The starting design is a 65-residue minibinder that lays its first strand along a strand of a bacterial thioesterase domain-containing protein, while its helices rest on the neighbouring surface.

Target: MTAPDAPLSTDTLQACLSDWFAPWVQALGLRVESFQTDEVVLRLPQNDQLARIGGMVCGQAMMAAADTAMVLAIVTRLGTRRPMTTVQQNSSFLKPLSNQDALVTARVVRAGKNLVFGEIDIAGADDGKSVCRASTTYALL

Starting design: DKSDLYPITFRIRSKKIEKDLYRVNVEIEDKNGKKDYFMFDVDPKKDYNGYGANVIGEELKKFLQ

In silico complex, binder last:
Amino acid sequence: MTAPDAPLSTDTLQACLSDWFAPWVQALGLRVESFQTDEVVLRLPQNDQLARIGGMVCGQAMMAAADTAMVLAIVTRLGTRRPMTTVQQNSSFLKPLSNQDALVTARVVRAGKNLVFGEIDIAGADDGKSVCRASTTYALL
Amino acid sequence: DKSDLYPITFRIRSKKIEKDLYRVNVEIEDKNGKKDYFMFDVDPKKDYNGYGANVIGEELKKFLQ
Repeated sequence: MTAPDAPLSTDTLQACLSDWFAPWVQALGLRVESFQTDEVVLRLPQNDQLARIGGMVCGQAMMAAADTAMVLAIVTRLGTRRPMTTVQQNSSFLKPLSNQDALVTARVVRAGKNLVFGEIDIAGADDGKSVCRASTTYALL
Repeated sequence: DKSDLYPITFRIRSKKIEKDLYRVNVEIEDKNGKKDYFMFDVDPKKDYNGYGANVIGEELKKFLQ
């Protein structure tokens, strides 16, 4: 959802998840858990098939959820979607996540004219333990 | 078991190589200092969102095996 007229809400962000992303990303079943300006929390539901590939929640799913959450966090800052690309990202997967949903928190740390700096945390929804932390830089195109 | 390899870090850098094409370089490193490097190109206007994550995830599966 681009938002030239509609105010942002959990519903409008959820609609973006159904529209802007590849079918396999949509198949992850991501849900908007909460948002505020500069911050989005997505829930990545547990998926036994993805967990079995890596023995834990698949890194592919977590990376896609993090990227998705960051795109939405940038939308909360800018009010609209803009084309963007990753300039750099440093991600540390601290430990496996198993048998629970993941909560992916993406936050805009700073947005300039051409660059957005962000932080991402992924934690287990049940135990609250962080399994991934990342810092990112996106170029606005 | 992949838990023996944590923490696992990713260093991702991209550079524009043509008008609508970016080259993405990725480094993966496990707790023991084992590293893998790979690269791929992405067109942010044509490639679907999640393409890069899919490429990285496939390389991660190989790295963990």

Binder residues 8 to 14 pair through their backbone with target residues 87 to 93. Nearby, binder Tyr6 lies against target residues 93 to 96, and the second helix covers target Trp24, Gln60, Met63 and Ala64. Every structure and binding verdict here is computed, not measured. Substitutions are always in the binder, and carry forward only when a design becomes the running best.

Problem: How is binding affected by K2R+G52Y?

Solution: Positively, by prediction, making this the running best. In the second helix, Tyr52 hydrogen-bonds to target Thr85 and rests on Thr86, where glycine had no steady contact. Loop position 2 stays uninvolved, so tyrosine is the likelier, though unproven, contributor.

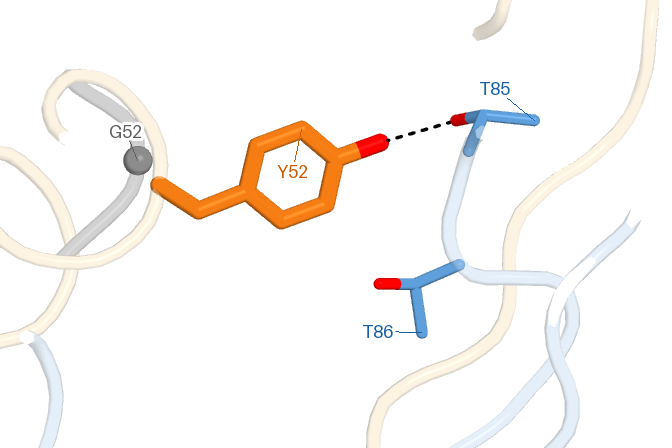
G52Y beside target Thr85 and Thr86, with the old side chain gray, the new orange and target residues blue. Each close-up shows one of several predicted models, with close polar atoms joined by dashes; only those that persist from model to model count as bonds in the text.

Problem: How does Y6I+F10V bind compared with the running best?

Solution: More weakly, the model says, and no reliable pose emerges. Loop residue Tyr6 had covered target Phe93 through Pro96, and strand residue Phe10 had touched Phe93. Either lost ring could be responsible.

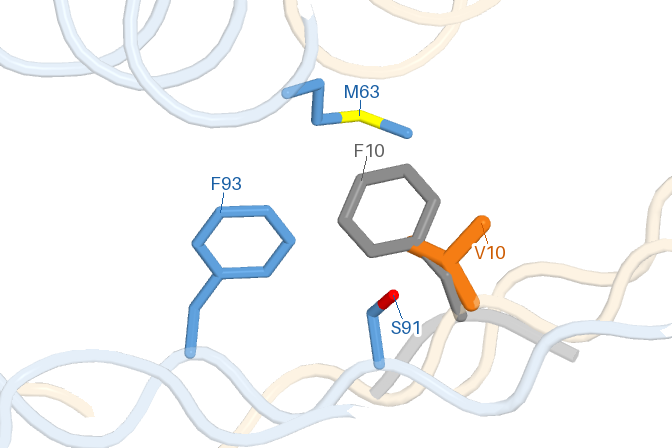
F10V with target Met63, Ser91 and Phe93.

Problem: Is F10Y+Y22L a tighter or looser binder?

Solution: Looser, as modelled. Tyr10 keeps its contact with target Phe93 and adds packing against Ser91, while Leu22, on the second strand, still meets Thr85. Binder Asn54 loses its hydrogen bond to target Gln60, which may contribute.

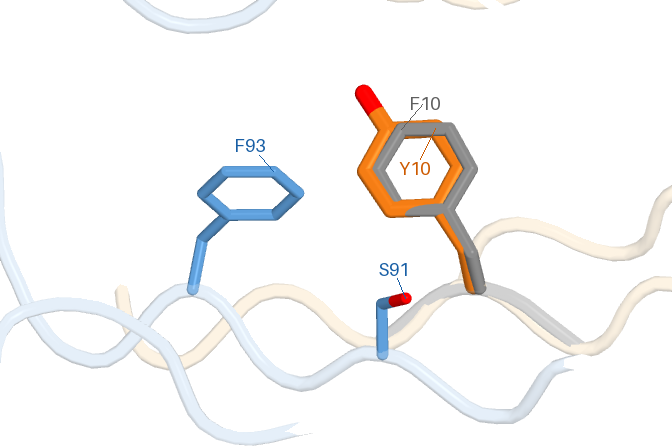
F10Y with target Ser91 and Phe93.

Problem: Would L5Y+Y6I+A53F bind weaker or stronger?

Solution: Weaker is the prediction, with the pose uncertain. Leu5 had no steady contact, while helical Ala53 sat against target Trp24, Met63 and Ala64. Y6I appears in both designs without a settled pose, making it a suspect.

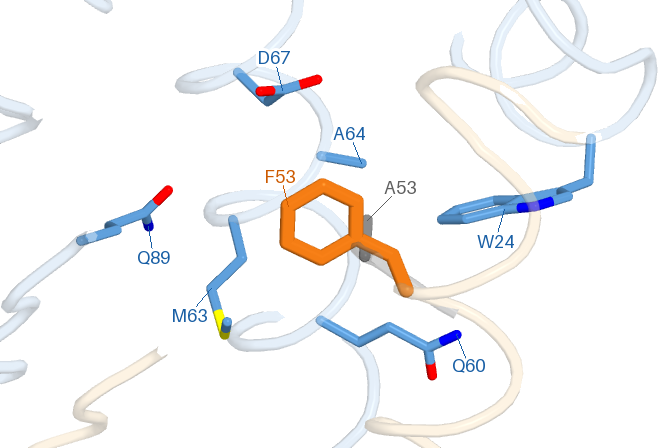
A53F with target Trp24, Gln60, Met63, Ala64, Asp67 and Gln89.

Problem: What does F10V alone do to binding?

Solution: It improves predicted binding and joins the running best. Valine keeps the backbone bond to target Ser91 and the contact with Phe93. These unchanged contacts do not explain the gain, though valine's branched side chain generally suits strands. The earlier Y6I+F10V setback now points to Y6I.

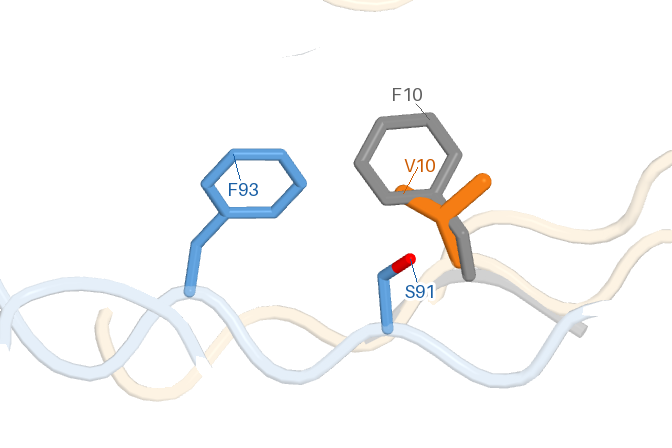
F10V with target Ser91 and Phe93.

Problem: How does R13Q+A53I compare with the running best?

Solution: It is predicted to bind far more weakly. On the first strand, Arg13 hydrogen-bonded to target Gln88 and Asn90, whereas the shorter glutamine only grazes the surface. Ile53 trades target Trp24 for Asp67. Either change could be costly.

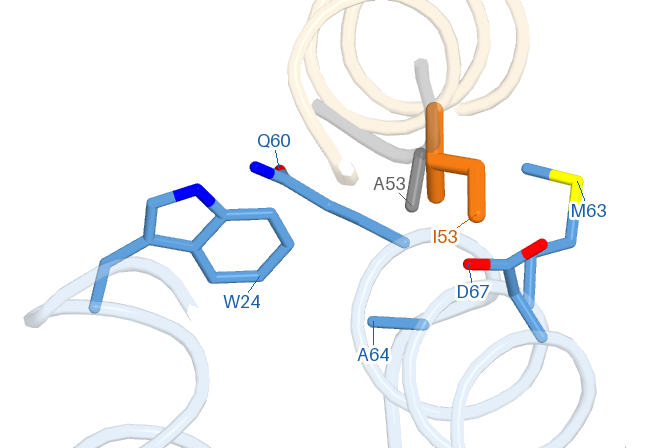
A53I with target Trp24, Gln60, Met63, Ala64 and Asp67.

Problem: Does Y6L+I12A+I56L bind more tightly or more loosely?

Solution: Neither; computed affinity is about level, and the running best stands. Leu6 covers the same target residues as tyrosine, suggesting that a ring is not essential. Ala12 loses packing against target Gln89 but keeps the backbone bond, and helical Leu56 still meets Met63.

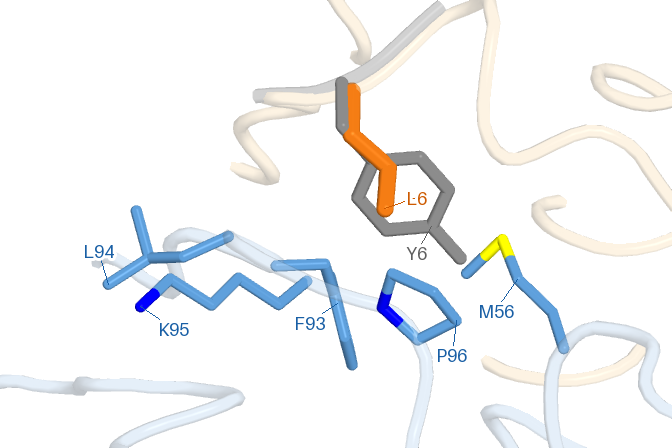
Y6L with target Met56, Phe93, Leu94, Lys95 and Pro96.

Problem: Would R13Y+N49Y+G57A weaken or strengthen binding?

Solution: The prediction is much weaker binding. Tyr49, in the first helix, keeps target Phe21 and adds Val71, Met84 and the Arg82 backbone, while Ala57, in the second, settles against Gln60. But Tyr13 forfeits arginine's hydrogen bonds, which may outweigh those additions.

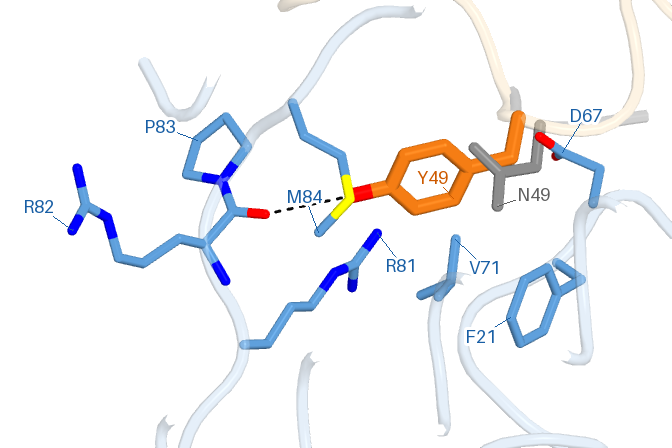
N49Y with target Phe21, Asp67, Val71 and residues 81 to 84.

Problem: What happens to binding with Y6D+G50Y?

Solution: Predicted binding falls sharply, and the pose is unresolved. Charged aspartate plausibly suits the patch around target Phe93 and Pro96 poorly. Yet Gly50, which only brushed target Trp24 and Val25, may also supply loop flexibility that tyrosine cannot.

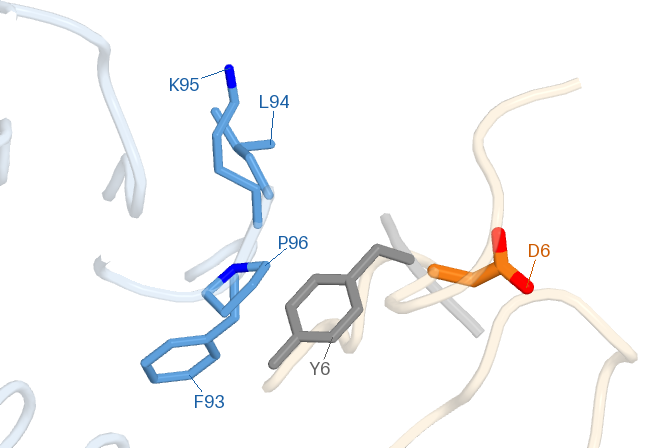
Y6D with target Phe93, Leu94, Lys95 and Pro96.

Problem: How does D1P+I56L+K61S measure up to the running best?

Solution: It binds more weakly in the model. Terminal Pro1 gives up a faint touch on target Pro96, and helical Ser61 scarcely reaches Gly55. Leu56 loses target Met63, though it kept that contact earlier, so leucine alone is a doubtful explanation.

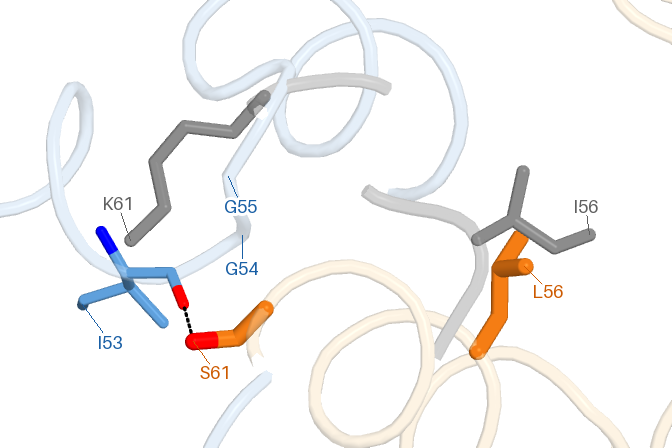
K61S and I56L near target Ile53, Gly54 and Gly55, with the old binder laid onto the new pose.

Problem: Is V10Y+Y48K+Y51P tighter or looser than the running best?

Solution: Far looser, by prediction. The pose shifts: Tyr10 adds target Met63, Lys48 trades Ala22 for Trp20, and Pro51 lands on Thr85 and Thr86. Binder Ala53 leaves target Met63 and Ala64. Proline may distort the second helix, but no substitution is isolated.

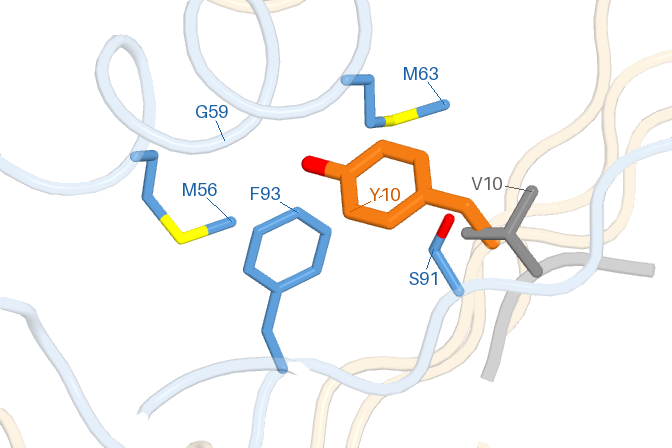
V10Y with target Met56, Gly59, Met63, Ser91 and Phe93.

Problem: Would L5Y+D47Y+A53F be the weaker binder or the stronger?

Solution: Stronger, as computed, so all three enter the running best. Unlike aspartate, Tyr47 in the first helix rests on target Thr85 and hydrogen-bonds to the Thr86 backbone. Phe53 keeps alanine's partners and extends to target Asp67 and Gln89, suggesting room for a ring. Position 5 remains without steady contact, and the credit cannot be divided.

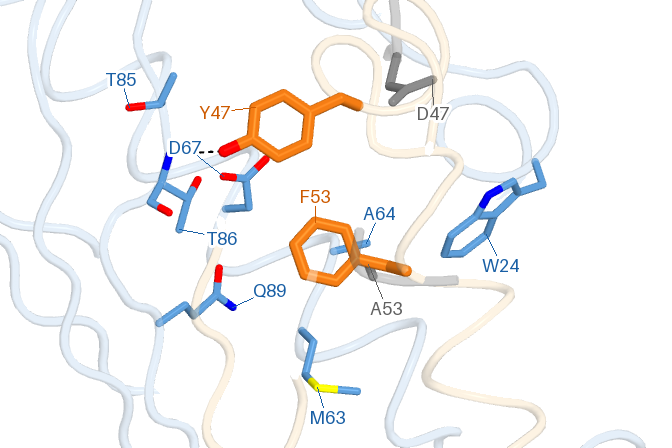
A53F and D47Y with target Trp24, Met63, Ala64, Asp67, Thr85, Thr86 and Gln89.

Problem: How does binding respond to I8A+N49M+K61T?

Solution: Very negatively, in the model. Strand residue Ala8 keeps its backbone bond to target Phe93 but loses the packing. Met49 abandons target Phe21 and Ala22 for Thr86, which binder Tyr47 leaves. Thr61's new hydrogen bond to target Gln60 apparently cannot compensate.

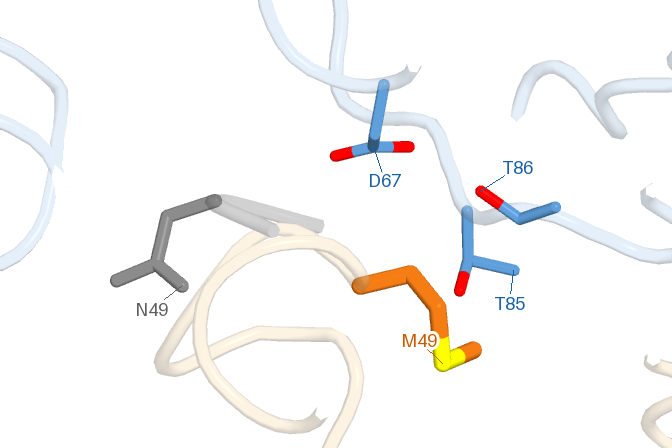
N49M near target Asp67, Thr85 and Thr86, with the old binder laid onto the new pose.

Problem: How does R13K bind next to the running best?

Solution: More weakly, by prediction. Lysine keeps the charge but loses the packing on target Gln88 and the hydrogen bond to Asn90. This single substitution suggests that arginine's reach and flat, hydrogen-bonding tip matter, which also fits the glutamine and tyrosine results.

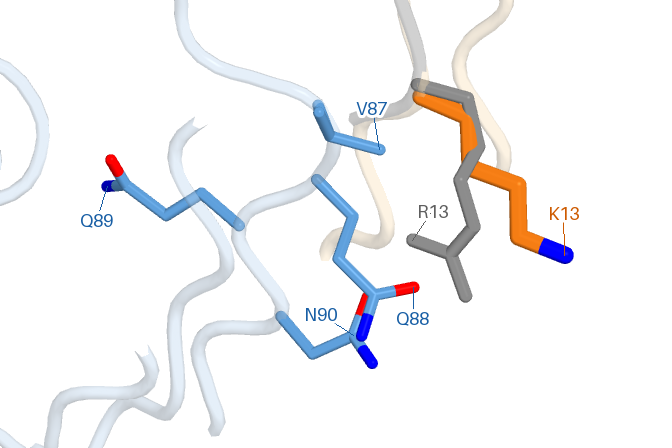
R13K with target Val87, Gln88, Gln89 and Asn90.

Problem: Does P7G+G57I tighten or loosen binding?

Solution: It greatly loosens modelled binding. Gly7 gains a backbone bond to target Phe93, and Ile57 presses against Met56, Gln60 and Met63. However, binder Tyr6 and Val10 both lose target Phe93. A floppier loop or a crowded helix could be responsible.

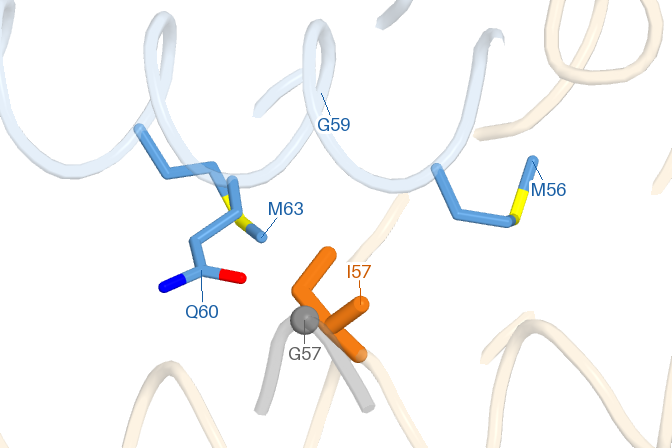
G57I with target Met56, Gly59, Gln60 and Met63.

Problem: Would N49M+N54D bind less strongly or more?

Solution: Less strongly, the prediction goes. Met49 moves to target Val71, surrendering Phe21 and Ala22. Asp54 still touches target Trp24 but loses the hydrogen bond to Gln60, perhaps because aspartate lacks asparagine's donor group.

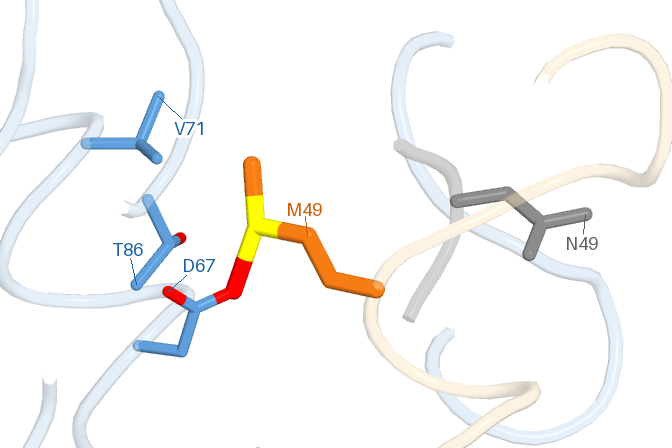
N49M near target Asp67, Val71 and Thr86, with the old binder laid onto the new pose.

Problem: How does I12F+S14P+Y48I affect binding?

Solution: Negatively, as computed. Phe12 preserves the contacts with target Gln89, but Pro14, lacking both a backbone NH and a hydroxyl, loses serine's hydrogen bonds to Thr86. Position 48 also loses its backbone bond to target Arg81. Disrupted strand pairing is one plausible cause.

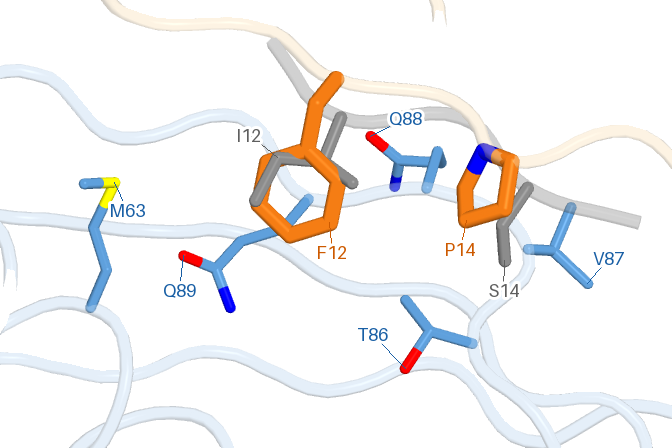
I12F and S14P with target Met63, Thr86, Val87, Gln88 and Gln89.

Problem: How does N49M+G57I fare against the running best?

Solution: Its predicted binding is far weaker. Met49 leaves target Phe21 and Ala22 for Asp67 and Thr86, and Ile57 again meets Met56, Gln60 and Met63. Binder Arg13 loses target Gln88 and Asn90, suggesting that the new packing disturbs the strand.

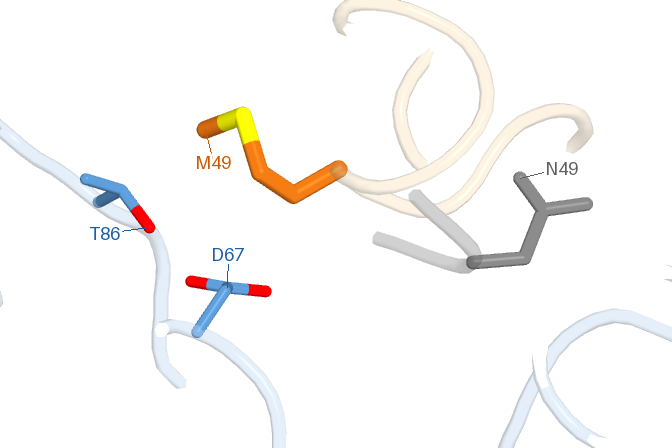
N49M near target Asp67 and Thr86, with the old binder laid onto the new pose.

The best design overall carries K2R+L5Y+F10V+D47Y+G52Y+A53F. It has a confidently modelled interface and is predicted to bind far better than the start.

Final design: DRSDYYPITVRIRSKKIEKDLYRVNVEIEDKNGKKDYFMFDVDPKKYYNGYYFNVIGEELKKFLQ

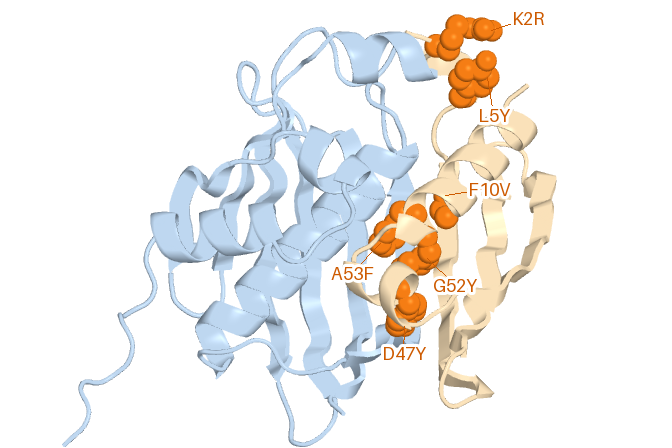
The final complex, target pale blue and binder pale orange, with side chains that differ from the start as orange spheres.

For this target, the predictions favor a binder strand paired with target Thr86 through Phe93. It carries Ile8 and a compact Val10 against target Phe93, Arg13 reaching Gln88 and Asn90, and Ser14 bonding to Thr86. Just before it, binder position 6 suits tyrosine or perhaps leucine, while isoleucine and aspartate accompany uncertain poses.

On the helices, the predictions favor Tyr47 at target Thr85 and Thr86, Phe53 across Trp24, Met63 and Ala64, Asn49 at Phe21 and Ala22, and Asn54 at Gln60. Binder Tyr52 is retained, though its early contacts do not persist. They disfavor replacing Arg13, even with lysine. On the weaker evidence of combined substitutions, they also disfavor replacing Asn49, enlarging Gly57, and putting proline at 14 or 51.